Engineer: Which surface does this minibinder cover on its target, the chi subunit of DNA polymerase III from Pseudomonadota?

Target: MLQRVDFYILNSHQDQDRWRILSTLLGRQWLKGHRFHIHCRDQNECAELDSFLWQSDITDFLPHHRLDTEFAGDSPITLGHPQSWPEKRDILVNFDLHLPEAMHSFERVLEIVVQDPVWLDAQRDHYRQFKKMGLTPQIHKLG

Starting binder: SDREEVRRLKREGRRVNDAFYETIAAGPDADDLRRLIRRIERLLAKVEAAYAAMGGRSPKLNMMIGFINWMLRRARKRLAAL

Analyst: Mostly loops, where the target's aromatic F61 and F71 lie among the acidic D57, D60 and E70, with W54, H65 and D74 alongside. The binder meets them with helices 1 and 3. All the structures are models, and every binding outcome is a prediction drawn from them, not a measurement.

Engineer: What does N62M/M63A do? In helix 3, binder N62 grazes target L31, while M63 rests on G27 and L31.

Analyst: Predicted binding is essentially unchanged. M62 packs against L31, and A63 only brushes L31 and F61, so gain and loss may cancel. The starting design remains the incumbent.

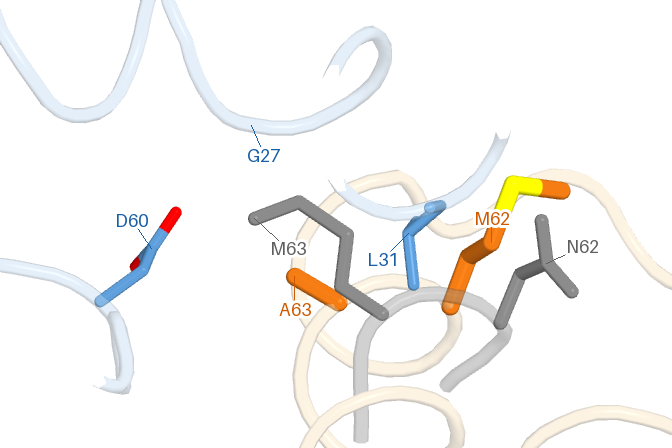
N62M/M63A near target G27, L31 and D60, with old side chains gray, new ones orange and target residues blue. In every panel, a dashed line is a polar contact in that particular model; the text follows the consensus of the predictions, so the two can differ.

Engineer: And K10M/N17D, in helix 1? Binder K10 lies against target T59 and F61, and N17 just reaches W54.

Analyst: That variant is expected to be a weaker binder, and the model cannot place it reliably. Removing a positive charge and adding a negative one may suit this acidic surface poorly, but neither mutation can be singled out.

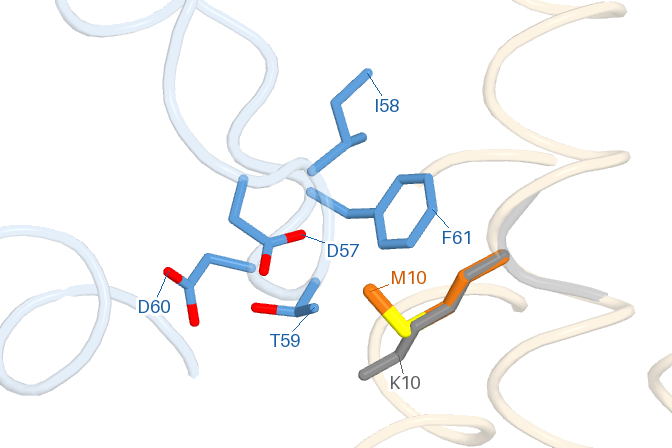
K10M, laid onto the earlier pose, beside target D57, I58, T59, D60 and F61.

Engineer: Binder Y21 sits against target W54, H65 and F71 and hydrogen-bonds to H65. How does Y21L fare?

Analyst: It comes out behind in the prediction, again with no dependable binding position. Leucine has neither the ring nor the hydroxyl, so it probably cannot replace those interactions.

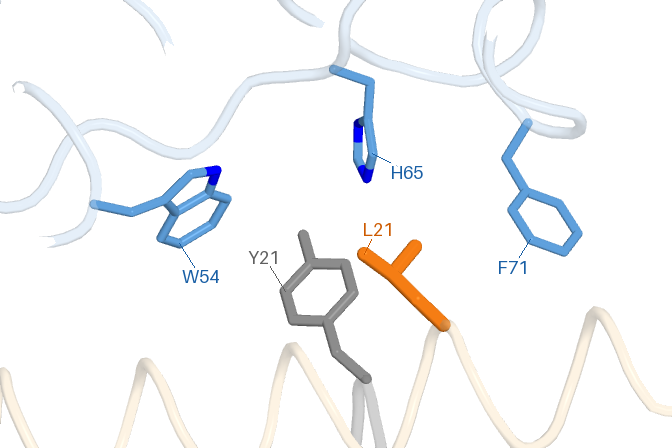
Y21L with target W54, H65 and F71.

Engineer: What about R74F, in helix 3? The binder's arginine touches target F71, forms a salt bridge with D74 and hydrogen-bonds to the E70 backbone.

Analyst: The predicted effect is large and positive, making this the incumbent. F74 lies against target F71 and D74, and binder F67 gains contact with L62. An aromatic ring beside F71 seems worth more than the polar bonds, which must compete with water.

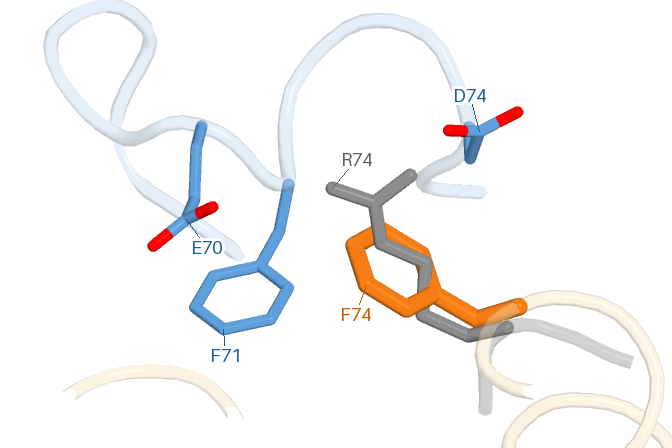
R74F beside target E70, F71 and D74.

Engineer: Suppose that binder phenylalanine, resting on target F71 and D74, is replaced through F74N.

Analyst: Predicted binding is weaker. Asparagine hardly reaches either residue and is probably too small and polar to cover F71.

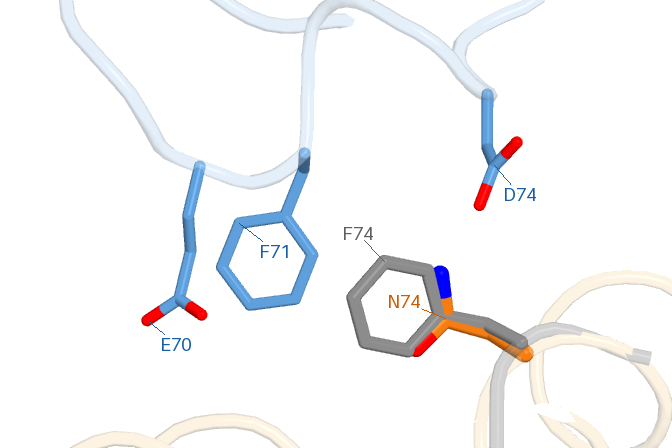
F74N near target E70, F71 and D74.

Engineer: And F74L, starting from the same contacts with target F71 and D74?

Analyst: It is expected to reduce affinity. Leucine keeps both contacts and binder W70 picks up target W30, but binder F20 loses F71. Hydrophobicity alone seems insufficient, and the broad, flat ring may fit better. F74 stays.

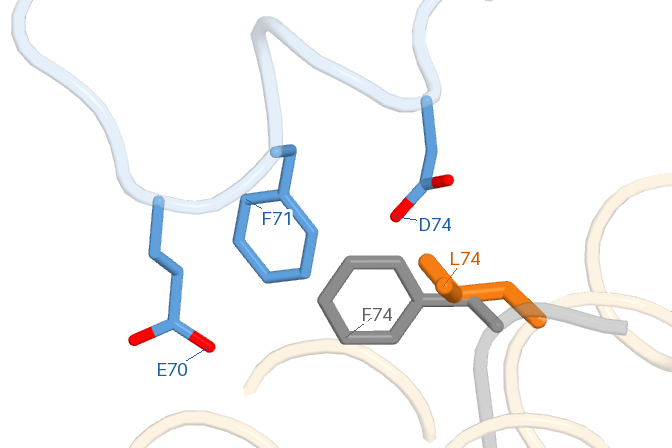
F74L alongside target E70, F71 and D74.

Engineer: In helix 3, binder M64 contacts target F61, while W70 covers P63, H65 and F71 and hydrogen-bonds to the D74 backbone. What does M64I/W70F do?

Analyst: It comes out level in the prediction, so the incumbent holds. I64 keeps F61, F70 meets P63, H65 and D74 without the hydrogen bond, and binder F74 adds target E70. These similar hydrophobic side chains appear to be adequate substitutes together.

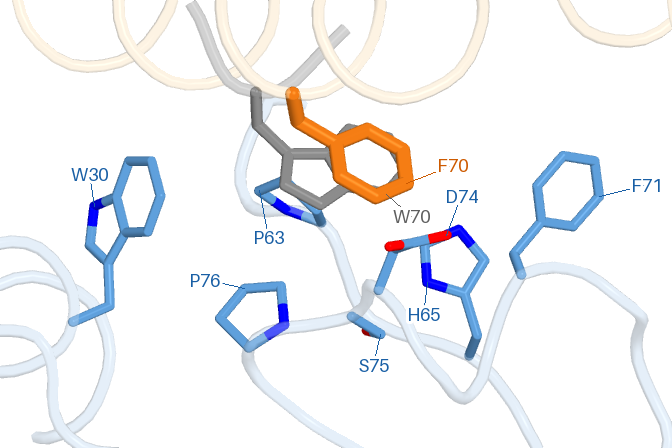
W70F among target W30, P63, H65, F71, D74, S75 and P76.

Engineer: How about D18R/N62H? Binder D18, in helix 1, has no lasting target contact, and N62 only skims target L31.

Analyst: This is expected to be a stronger binder and becomes the incumbent. The contacts don't explain it: R18 has no regular partner, and H62 still only skims L31. A more positive charge could help near an acidic surface, but neither mutation is isolated.

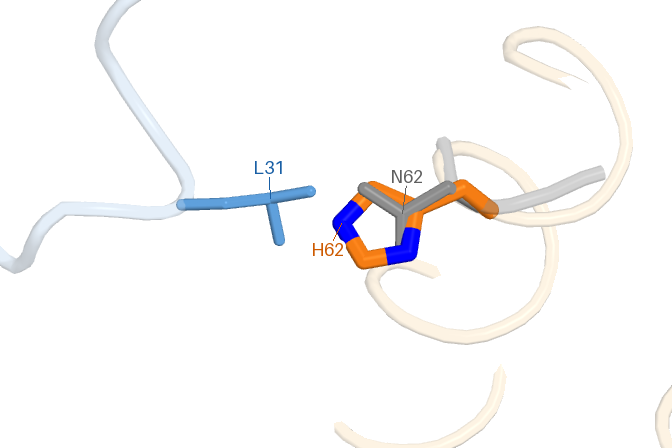
N62H next to target L31.

Engineer: Binder K10 now forms a salt bridge with target D57 and touches F61. What happens with K10A?

Analyst: Predicted binding hardly moves, and the incumbent keeps its lysine. A10 still touches F61, as binder K60 now does too. The salt bridge appears dispensable in this design.

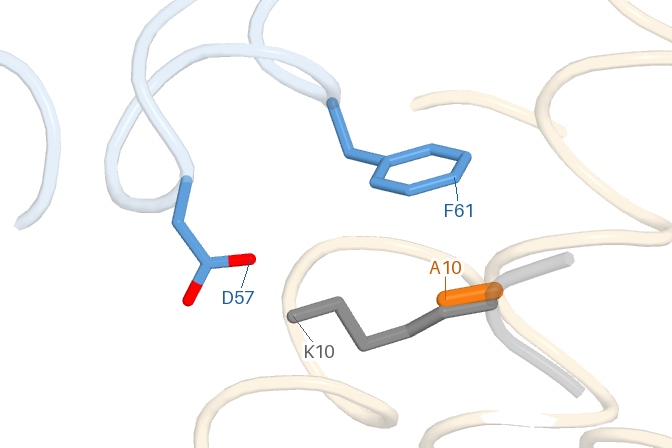
K10A with target D57 and F61.

Engineer: What does Y21R do to the binder position that contacts target W54, H65 and F71 and hydrogen-bonds to H65?

Analyst: It comes out far behind in the prediction. R21 retains only W54. Binder K10 gains a salt bridge to target D60, but R14 loses its own, M63 loses F61 and F67 loses L62. A flexible, charged chain probably fits this aromatic cluster badly, unsettling the wider interface.

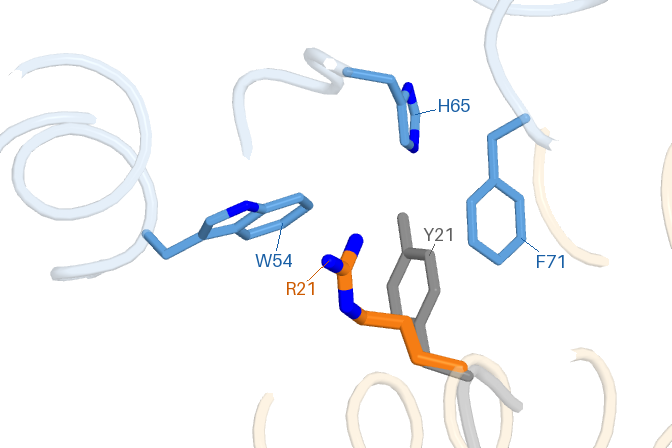
Y21R facing target W54, H65 and F71.

Engineer: And M64G, where the binder's methionine leans on target F61?

Analyst: The predicted effect is negative. G64 merely brushes target I58 and T59, binder M63 also loses F61, and R14 loses its bridge to D60. Glycine likely leaves F61 poorly covered and may loosen the helix.

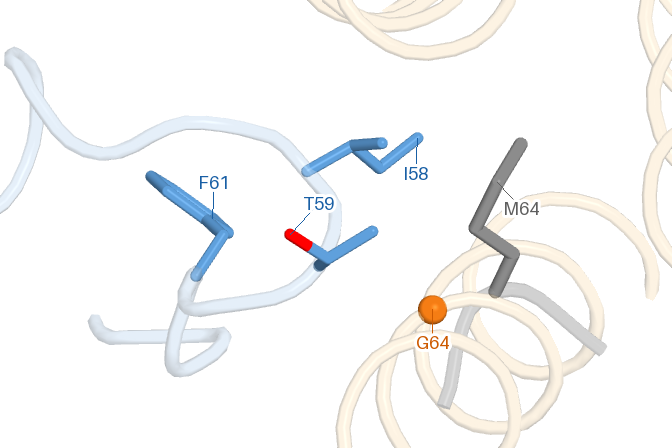
M64G near target I58, T59 and F61.

Engineer: Binder N17 makes only glancing contact with target W54 and D60. What comes of N17R?

Analyst: It is expected to enhance affinity and joins the incumbent. R17 lies against W54 and hydrogen-bonds to the D60 backbone. Binder K10 gains a salt bridge to D60 and a hydrogen bond to the D57 backbone, though I24 loses target E70. Arginine's length and polar tip plausibly let it serve both the ring and the loop.

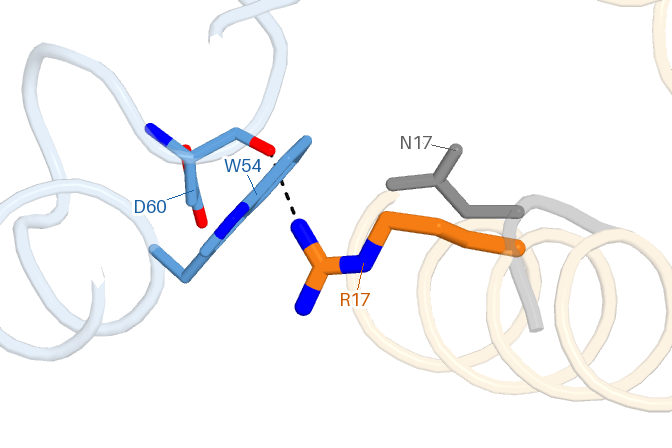
N17R beside target W54 and D60.

Engineer: What about P59I/R78Y, in helix 3? Binder P59 has no consistent target contact, and R78 forms a salt bridge with target E70.

Analyst: The predicted effect is neutral, leaving the incumbent in place. Neither new residue holds on to the target, and binder M63 loses G27 and F61. Those contacts and the bridge may matter little, unless replacing proline compensates.

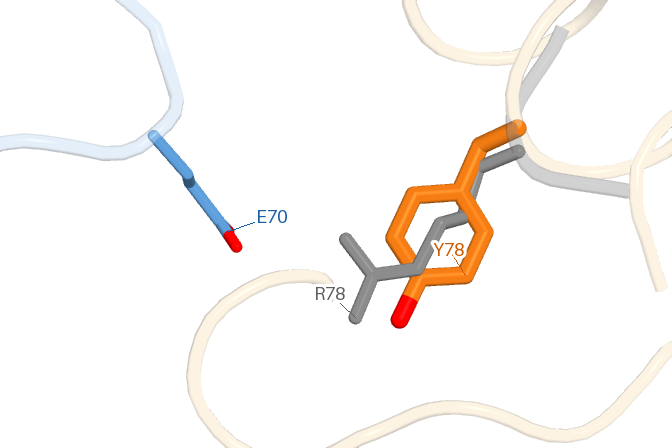
R78Y near target E70.

Engineer: Take R17M/M64Y. Binder R17 contacts target W54 and the D60 backbone, and M64 contacts F61.

Analyst: Predicted binding is weaker. M17 keeps W54 but lacks the hydrogen bond, while Y64 keeps F61. Binder W70 gains target P76, but K10 loses the D57 backbone and M63 loses F61. Either the missing arginine tip or tyrosine's bulk could be responsible.

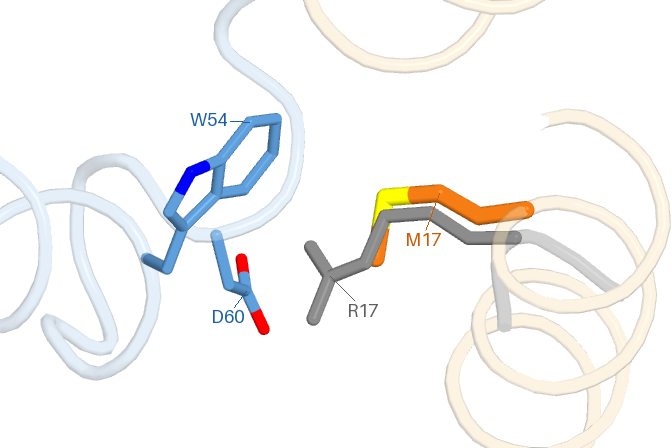
R17M with target W54 and D60.

Engineer: And W70S/R78K? Binder W70 spans target P63, H65 and F71 and bonds to the D74 backbone, while R78 pairs with E70.

Analyst: That is expected to be a much weaker binder. The binder shifts position, S70 only grazes target W54, H64 and S75, and K78 has no stable partner. In helix 1, K10 loses its bonds to D57 and R14 its bridge to D60, while R14 and R17 move onto D57 and R17 bonds to the S56 backbone. Losing the large ring is the likelier cause, since P59I/R78Y tolerates losing the E70 bridge, though W70S is not isolated.

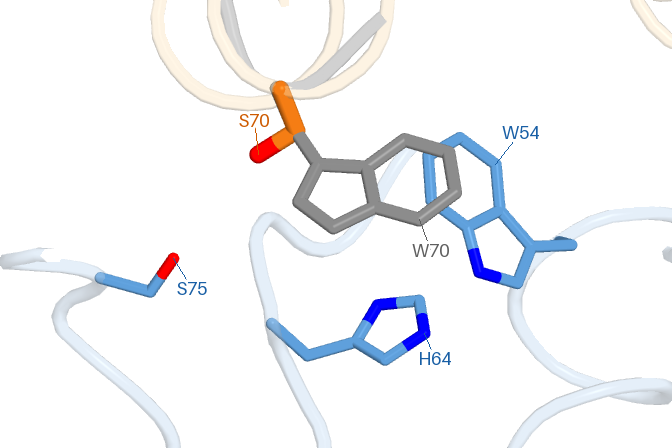
W70S near target W54, H64 and S75, with the old binder laid onto the new pose.

Engineer: How does Y21F compare, given the binder tyrosine's contacts with target W54, H65 and F71 and its hydrogen bond to H65?

Analyst: It comes out behind in the prediction. F21 keeps all three packing partners but loses the hydrogen bond. Since only the hydroxyl differs, that bond probably contributes beyond what the ring provides.

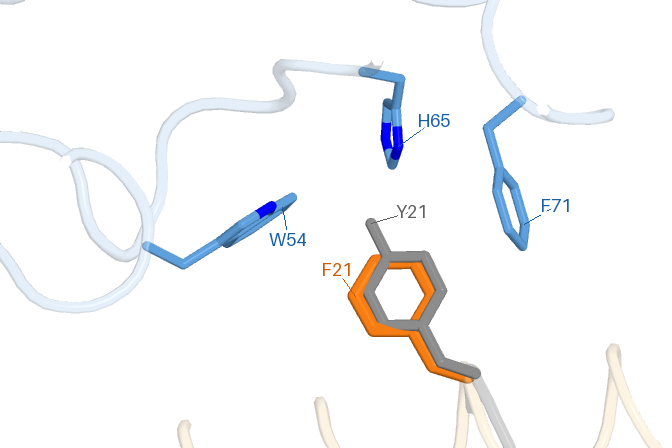
Y21F against target W54, H65 and F71.

Engineer: Which design is best overall?

Analyst: The one carrying N17R/D18R/N62H/R74F. It is expected to be a far stronger binder than the starting design, and its modeled interface is confident.

Final binder: SDREEVRRLKREGRRVRRAFYETIAAGPDADDLRRLIRRIERLLAKVEAAYAAMGGRSPKLHMMIGFINWMLRFARKRLAAL

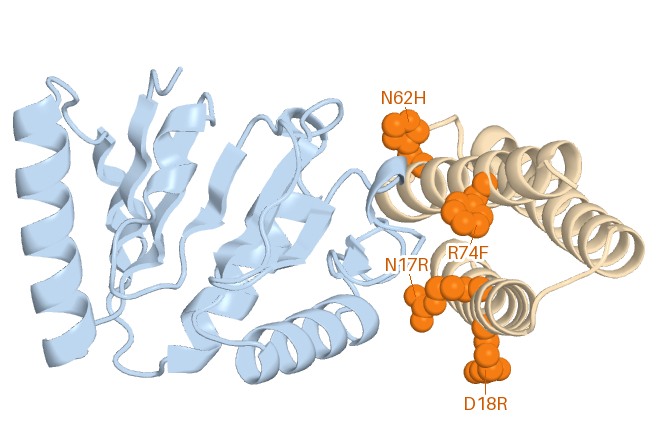
The final complex, with the target pale blue, the binder pale orange and side chains that differ from the start as orange spheres.

Engineer: So what does this target want from a binder?

Analyst: The predictions favor aromatic packing around target F71 and H65. That means tyrosine at binder position 21, hydroxyl included, phenylalanine at 74, and probably a large ring at 70. Target F61 seems to want a medium-sized hydrophobic residue at binder position 64, with F67 packing alongside. Arginine at 17 is favored for reaching both target W54 and the D60 backbone. R18 and H62 are favored as a pair, for reasons that remain unclear.

The predictions argue against replacing binder Y21, trading F74 for leucine or asparagine, or putting glycine at 64. Serine at 70 and an acid at 17 also look risky, although each appears only with another mutation. The salt bridges from binder positions 10 and 78 seem less important than keeping the target's aromatic residues well covered.